A binder for this site on a rhodanese domain-containing protein from Bacilli has a mixed chemical problem to solve. The surface offers strand backbone that can form hydrogen bonds, hydrophobic side chains that can be covered, and lysines interspersed with acidic residues. The binder here is a nanobody (VHH).

Target sequence: MTLKVISPKALDEKLQNNDPIFLLDVRAEEKYNDYHITDPNIKNQNIPKNIIFDLEENGEEGLQSLPKSSEIVITCTTGNSARKCAEILSKKDYHVTLLDGGITAWKEYIDTKPKHKDR

Starting nanobody: QVQLQESGGGLVQPGGSLRLSCAASGFTFSYYSMNWVRQAPGEGREWVSSIFGHSSFTYYADSVKGRFTIARDNVKNTLYLLMDSLKSDDTAVYYCARSEEGGVGSLYGFDSWGQGTQVTVSS

Computed backbone of the complex, before any changes:
């Protein structure tokens, strides 16, 4: 298994280049609804991590919305849960890439890069 | 301008230890994953170890697991490789490299490289 990773900077560059991104957020639904990464070029999906952790016993019934043939960028608050989920999904032949440092690192990058977004 | 400068190489006997350093400047160090790559005489470049910029998750080639430790200090903008239990097969020029995207175990996405530091393990 080869774990792929992308930094917030590299993700932002892809979005600025209008590259389509499939983004999987594995946080609880209430955290997702409060805030999540959005962009016109992002297709979002929220699947809480416990559904993914249970996959090895119950199969892939909760994952019908995830592409098998294209890249999935996966995230959580700081990256730790997303890394574990990425390992599980990679064993199921999904093409996953971890967002390094999660939502926390993304927010920090966006707030401090040379050209800040409006709040 | 991105700059990476390795140091700490040298001659050591088998079973010995060395600590390599890589001083980084000209970019926001914590945004990037950092990597060690080595090249033995007459061979291609071999990925050794990686440490992620934001999470600091670490990964190692099978050939160095349990003997090498990668670390970073985001305050001092410095990458380290602690090498223990050195073998003659570890003789190589060691490079640090930065990346913002790529796969563990691959050199894809390494966009800036240091000039290297020689490690020689010989009795």
């Amino acid at each position: 298994m080869t774990l792929k990773v992308i930094s917030p900077k590299a993700l932002d560059e892809k979005l600025q280049n209008n590259d389509p991104i499939f983004l999987l957020d594995v946080r609880a639904e209430e955290k997702y609804n409060d805030y999540h990464i959005t962009d016109p070029n992002i297709k979002n999906q929220n699947i809480p991590k416990n559904i993914i952790f249970d996959l090895e016993e119950n199969g892939e019934e909760g994952l019908q919305s995830l592409p098998k043939s294209s890249e999935i960028v996966i995230t959580c608050t700081t990256g730790n849960s997303a890394r574990k989920c990425a390992e599980i999904l990679s064993k199921k032949d999904y093409h996953v890439t971890l967002l390094d440092g999660g939502i926390t690192a993304w927010k920090e990058y966006i707030d401090t890069k040379p050209k800040h977004k409006d709040r | 301008q991105v700059q990476l400068q390795e140091s700490g190489g040298g001659l050591v006997q088998p079973g010995g230890s060395l600590r390599l350093s890589c001083a980084a400047s000209g970019f926001t160090f914590s945004y990037y994953s950092m990597n060690w790559v080595r090249q033995a005489p007459g061979e291609g470049r071999e990925w050794v170890s990686s440490i992620f910029g934001h999470s600091s998750f670490t990964y190692y080639a099978d050939s160095v697991k349990g003997r090498f430790t990668i670390a970073r200090d985001n305050v001092k903008n410095t990458l380290y490789l602690l090498m223990d239990s050195l073998k003659s097969d570890d003789t190589a020029v060691y490079y640090c490299a930065r990346s913002e995207e790529g796969g563990v175990g691959s050199l894809y996405g390494f966009d800036s490289w240091g000039q290297g530091t020689q490690v020689t393990v010989s009795s």

Residues are numbered sequentially along each chain, not by an antibody scheme. All structures are modelled, and every statement about binding is a prediction drawn from them, not a measurement.

At the start, the binder's CDR1 lies against target K9 and Y109, CDR2 surrounds target D100, and CDR3 runs along the target from L3 to S7. Each mutant is made from, and compared with, the best design so far, called the template.

## Mutant 1

What happens when CDR2 swaps H to S at position 54?

Prediction: Computed binding is about the same, and the template stays. Histidine rests against target P8, D100 and A105, with a backbone hydrogen bond to D100. Serine gives up that packing but hydrogen-bonds to D100. The binder also sits differently, which complicates the comparison.

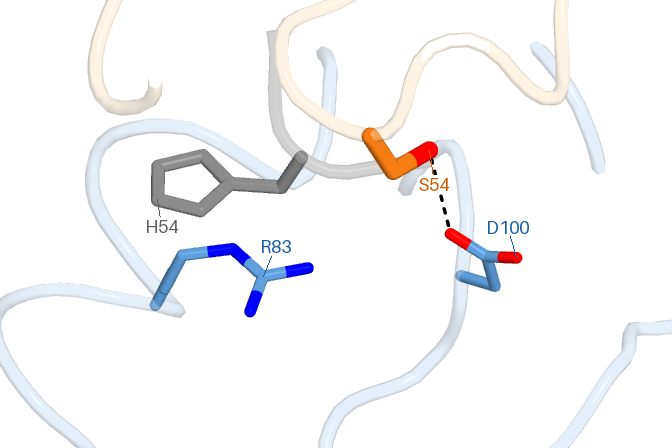
H to S at position 54 near target R83 and D100, with the old binder laid onto the new pose (old side chain gray, new orange, target blue). Only one of the repeated predictions is pictured each time, with dashes for its possible hydrogen bonds; only those that persist from model to model count as bonds in the text.

## Mutant 2

How does the binder fare with S to V at position 33 and V to I at position 104?

Prediction: The predicted loss is large, and no reliable complex emerges. In the template, S33 in CDR1 only grazes target V5, while V104 in CDR3 packs against target L3 and pairs with its backbone. Either swap could be responsible.

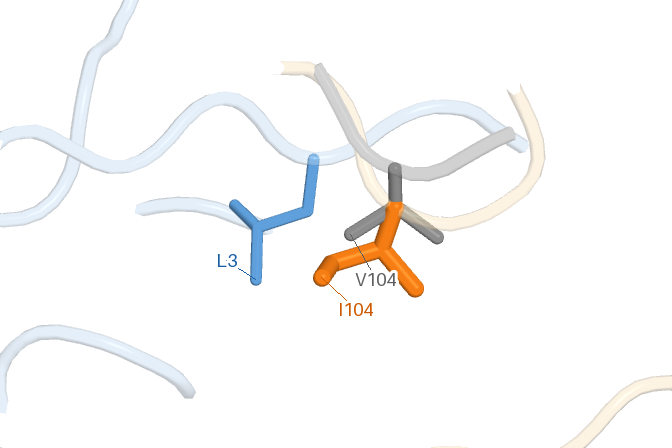
V to I at position 104, beside target L3.

## Mutant 3

What does Y to L at position 59 do in CDR2?

Prediction: Computed binding drops sharply. Tyrosine leans on target L3, whereas the leucine mutant cannot be placed with confidence. Hydrophobicity alone seems insufficient without the ring's reach or its hydroxyl.

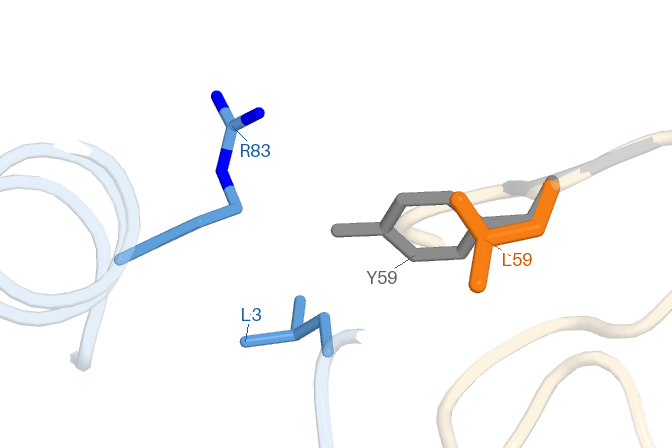
Y to L at position 59, overlaid on the template's pose near target L3 and R83.

## Mutant 4

What follows from pairing F to V at position 52 with G to E at position 102?

Prediction: The modelled interaction gets much weaker, and its geometry is uncertain. Binder F52 covers target L3, V5 and D100, and binder G102 pairs with the backbone of V5. Lost aromatic surface or added charge could each contribute.

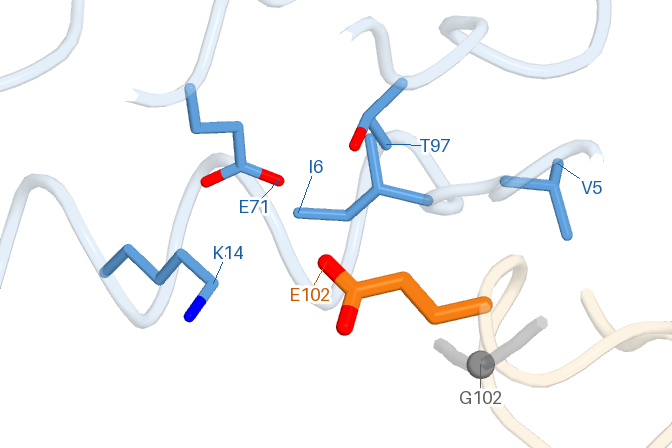
G to E at position 102, overlaid on the template's pose near target V5, I6, K14 and E71.

## Mutant 5

What is the effect of Y to D at position 59?

Prediction: This mutant scores far below the template and has no dependable placement. Aspartate is short and charged, presumably a poor substitute for a ring against nonpolar target L3. Like leucine, it lacks tyrosine's reach.

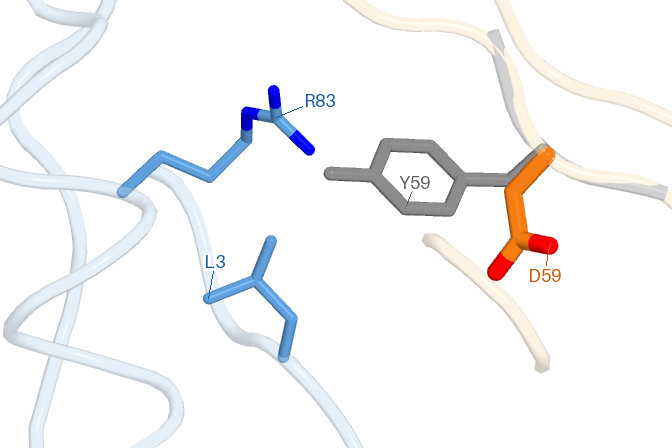
Y to D at position 59, overlaid on the template's pose near target L3 and R83.

## Mutant 6

How does CDR3 respond to V to N at position 104?

Prediction: Predicted binding is reduced, leaving the binding mode unclear. Asparagine could in principle keep valine's backbone hydrogen bond to target L3, but its polar amide probably suits that leucine's side chain less well.

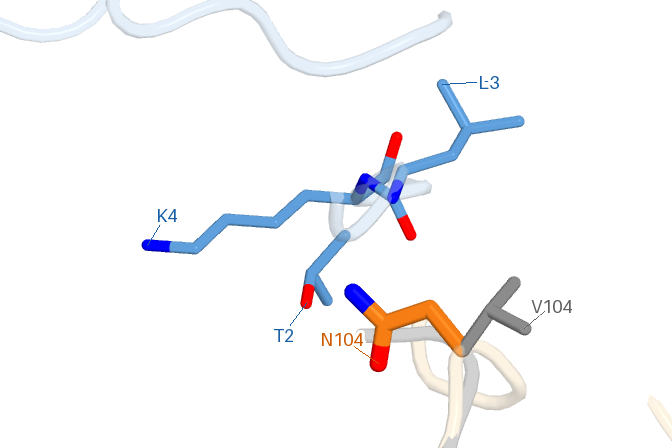
V to N at position 104, overlaid on the template's pose near target T2, L3 and K4.

## Mutant 7

What comes of F to L at position 57 in CDR2?

Prediction: There is a large predicted loss. Phenylalanine spans target G79, N80, R83 and L98, and with leucine no convincing arrangement appears. A broad, flat ring probably covers this partly polar patch better than a branched chain.

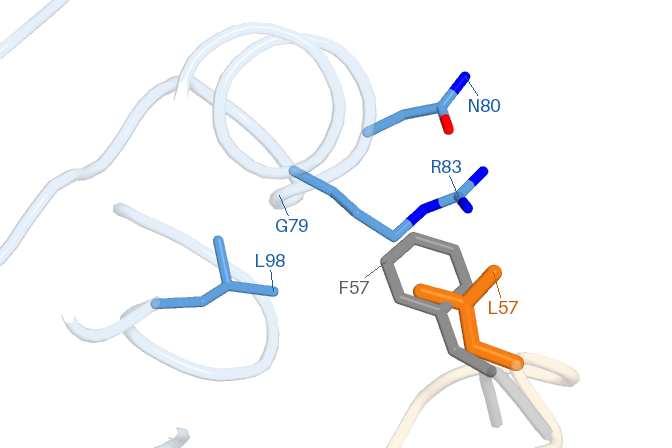
F to L at position 57, overlaid on the template's pose near target G79, N80, R83 and L98.

## Mutant 8

What does G to Q at position 103 do in CDR3?

Prediction: Predicted binding is greatly improved, and this mutant becomes the template. Glycine merely brushes target T2, L3 and K4, whereas glutamine lies against T2 and K4. Its long, polar side chain plausibly fills unused space while remaining compatible with water.

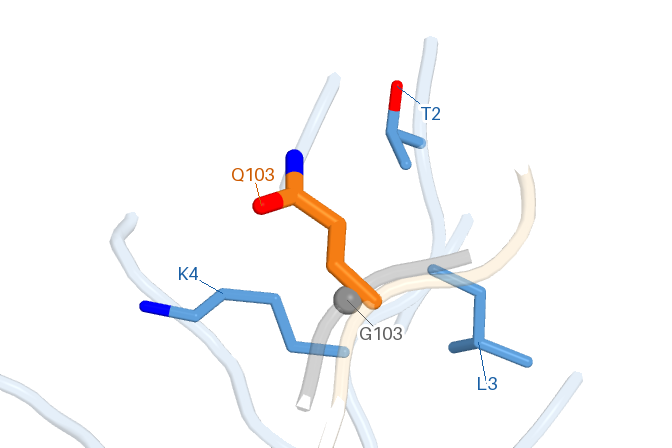
G to Q at position 103, beside target T2, L3 and K4.

## Mutant 9

With Q103 in place, what happens when CDR1 swaps Y to V at position 31?

Prediction: Computed binding falls steeply, with no trustworthy complex. In the starting design, this tyrosine packs against target Y109 and hydrogen-bonds to T112, both helix residues. Valine is likely too short for that packing and has no hydroxyl.

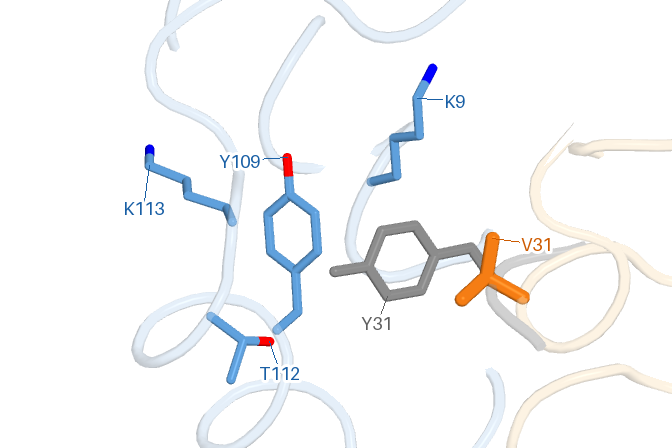
Y to V at position 31, near target K9, Y109, T112 and K113.

## Mutant 10

How does V to M at position 104 compare?

Prediction: It scores far below the template. Methionine keeps both the backbone hydrogen bond and the packing with target L3, so the contacts do not explain the loss. One possibility is that compact, beta-branched valine better supports an extended backbone.

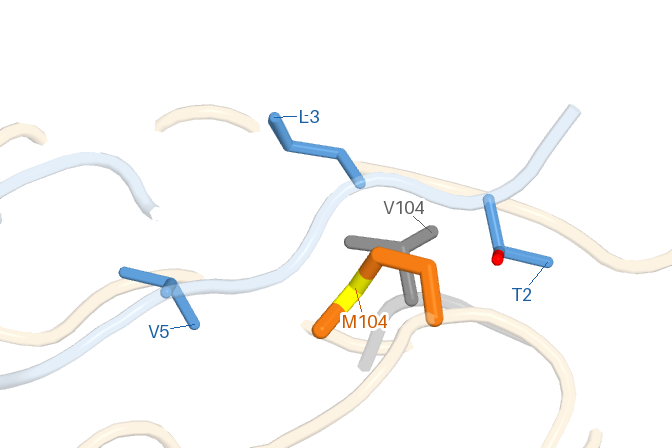
V to M at position 104, beside target T2, L3 and V5.

## Mutant 11

What about V to F at position 104?

Prediction: The modelled interaction gets much weaker. Valine's fit against target L3 gives way to an uncertain placement. The ring may be too bulky where the backbones meet.

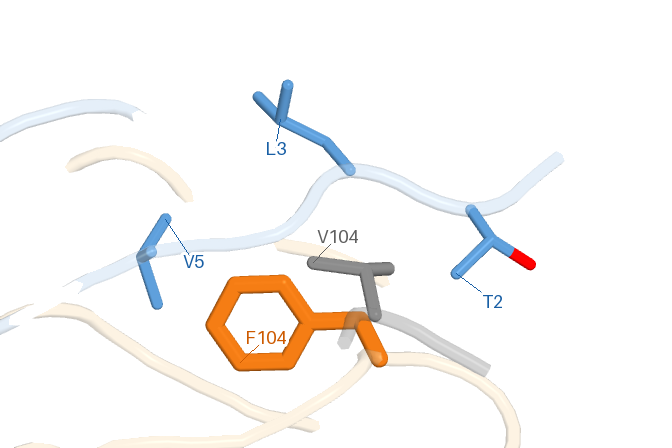
V to F at position 104, beside target T2, L3 and V5.

## Mutant 12

What is the effect of Y to E at position 108 in CDR3?

Prediction: Computed binding goes up, so E108 joins Q103 in the template. Neither tyrosine nor glutamate here makes a lasting contact with the target. Elsewhere, binder E101 comes near the like-charged target E71, as it does in the starting design. These contacts do not account for the gain.

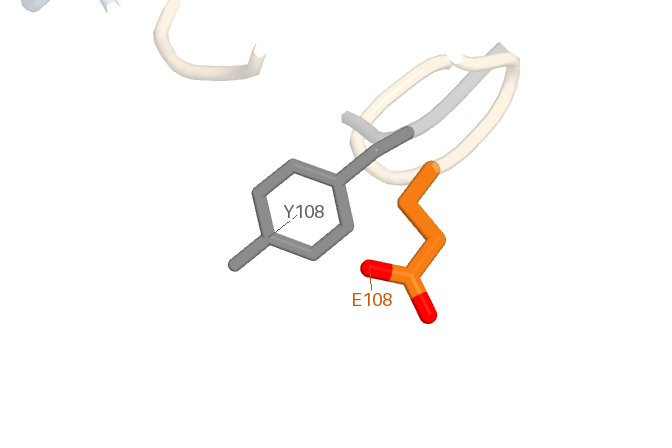
Y to E at position 108, with no target residue close enough to draw.

## Mutant 13

How does this template fare with V to Y at position 104?

Prediction: Predicted binding is greatly reduced, and the binder has no well-defined position. As with phenylalanine, the ring probably cannot reproduce valine's close fit with target L3, and a hydroxyl offers no apparent remedy.

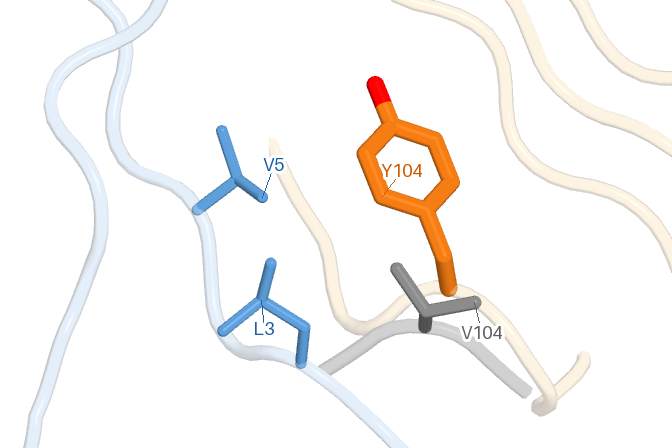
V to Y at position 104, beside target L3 and V5.

## Mutant 14

What follows from Y to D at position 32 together with H to Y at position 54?

Prediction: The pair brings a large predicted loss. Binder Y32 packs against and hydrogen-bonds to target K9, but aspartate makes no stable contact despite its complementary charge. Binder E100 also stops packing against target A10. Y54 keeps histidine's contacts, which points toward position 32, although neither swap is tested alone.

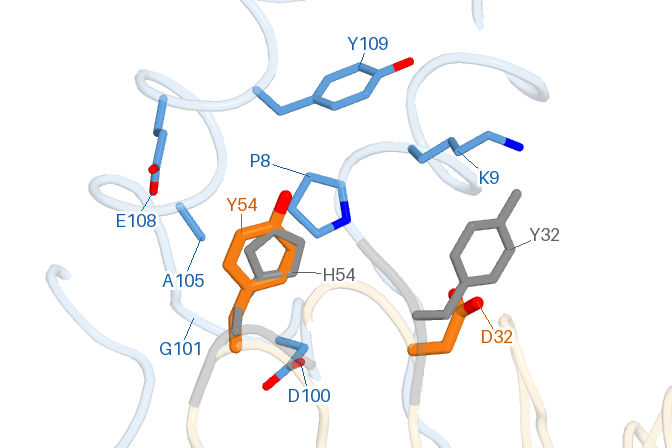
Y to D at position 32 and H to Y at position 54, near target P8, K9, D100 and A105.

## Mutant 15

What does F to P at position 57 do?

Prediction: Computed binding goes down sharply, and no credible complex forms. Proline removes the aromatic ring that covers target G79, N80, R83 and L98, and may also distort CDR2. Together with the leucine mutant, this suggests that the ring matters.

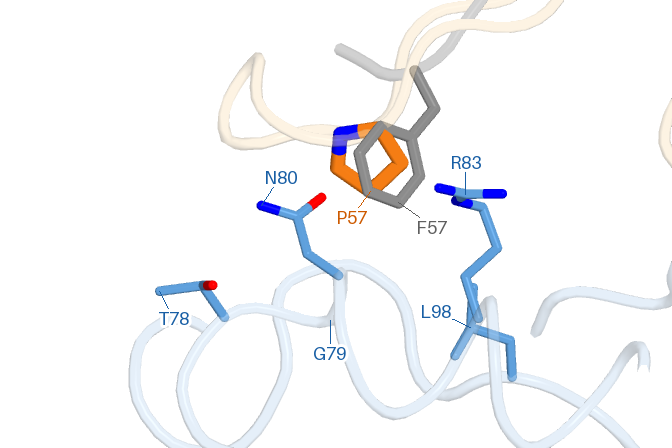
F to P at position 57, near target G79, N80, R83 and L98.

## Mutant 16

How does CDR2 respond to F to Y at position 52?

Prediction: The modelled interaction becomes far weaker. The ring still meets target V5 and D100 but loses L3, and binder E101 is no longer close to target E71. The added hydroxyl may shift the ring in a snug, largely nonpolar spot.

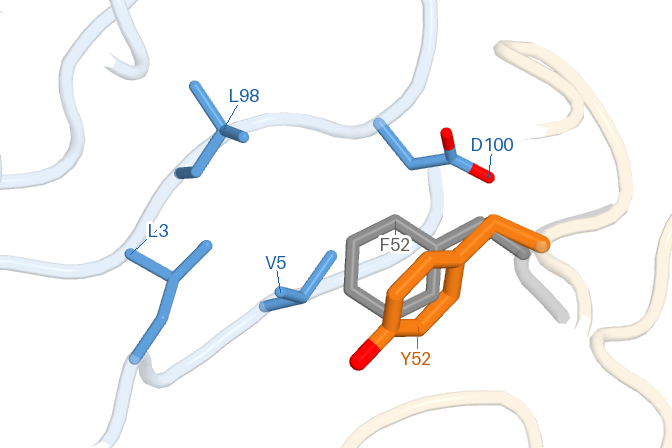
F to Y at position 52, among target L3, V5, L98 and D100.

## Mutant 17

What comes of G to K at position 53 in CDR2?

Prediction: The mutant scores far below the template and cannot be positioned reliably. Glycine hydrogen-bonds to target D100 through its backbone. Although lysine could attract that aspartate, the loop may need glycine's small size or flexibility.

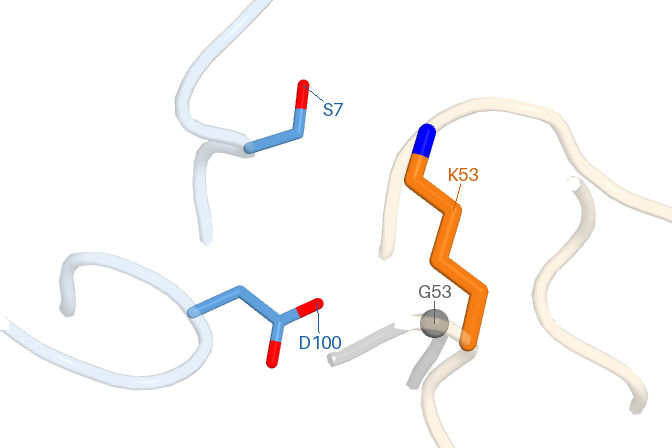
G to K at position 53, near target S7 and D100.

## Mutant 18

What happens with G to F at position 102 and Q to Y at position 103?

Prediction: Predicted binding is improved, and both swaps are kept. Binder F102 retains the backbone pairing with target V5 and adds packing against it. Y103 rests on target K4 but gives up glutamine's contact with T2. Binder E101 gains packing and a salt bridge with K4, while binder F57 loses target L98. Fuller coverage of the strand may explain the gain, but neither swap can be credited alone.

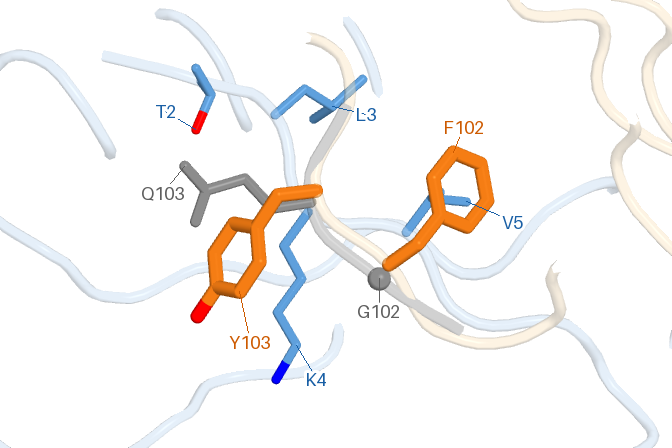
G to F at position 102 and Q to Y at position 103, beside target T2, L3, K4 and V5.

## The resulting design

Mutant 18 is the best of the series, with predicted binding far above the start and a confidently modelled interface. It differs from the start at F102, Y103 and E108.

Final sequence: QVQLQESGGGLVQPGGSLRLSCAASGFTFSYYSMNWVRQAPGEGREWVSSIFGHSSFTYYADSVKGRFTIARDNVKNTLYLLMDSLKSDDTAVYYCARSEEFYVGSLEGFDSWGQGTQVTVSS

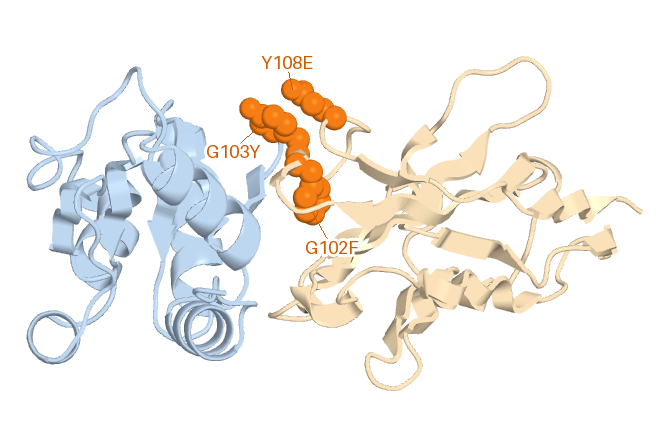
The whole final complex, with the target pale blue, the binder pale orange and side chains that differ from the start as orange spheres.

## What this target wants

The predictions favor a CDR3 whose backbone pairs with target L3, V5 and S7 through binder positions 104, 102 and 100. Position 104 does best with compact valine. Position 103 benefits from a side chain that reaches target K4, either glutamine or tyrosine accompanied by F102. Binder E100 forms a salt bridge with target K9, and binder E101 with K4 and K14, though neither glutamate is varied. Binder E108 is favored without an evident contact.

Aromatic binder residues appear to carry much of the rest: Y31 and Y32 at target Y109 and K9, F52 and Y59 at target L3, and F57 over target G79, N80 and R83. Binder positions 53 to 55 supply hydrogen bonds to target D100, with histidine or serine tolerated at 54.

The predictions argue against shrinking those aromatics, adding a hydroxyl at 52, putting lysine at 53, or placing a polar, long or aromatic side chain at 104.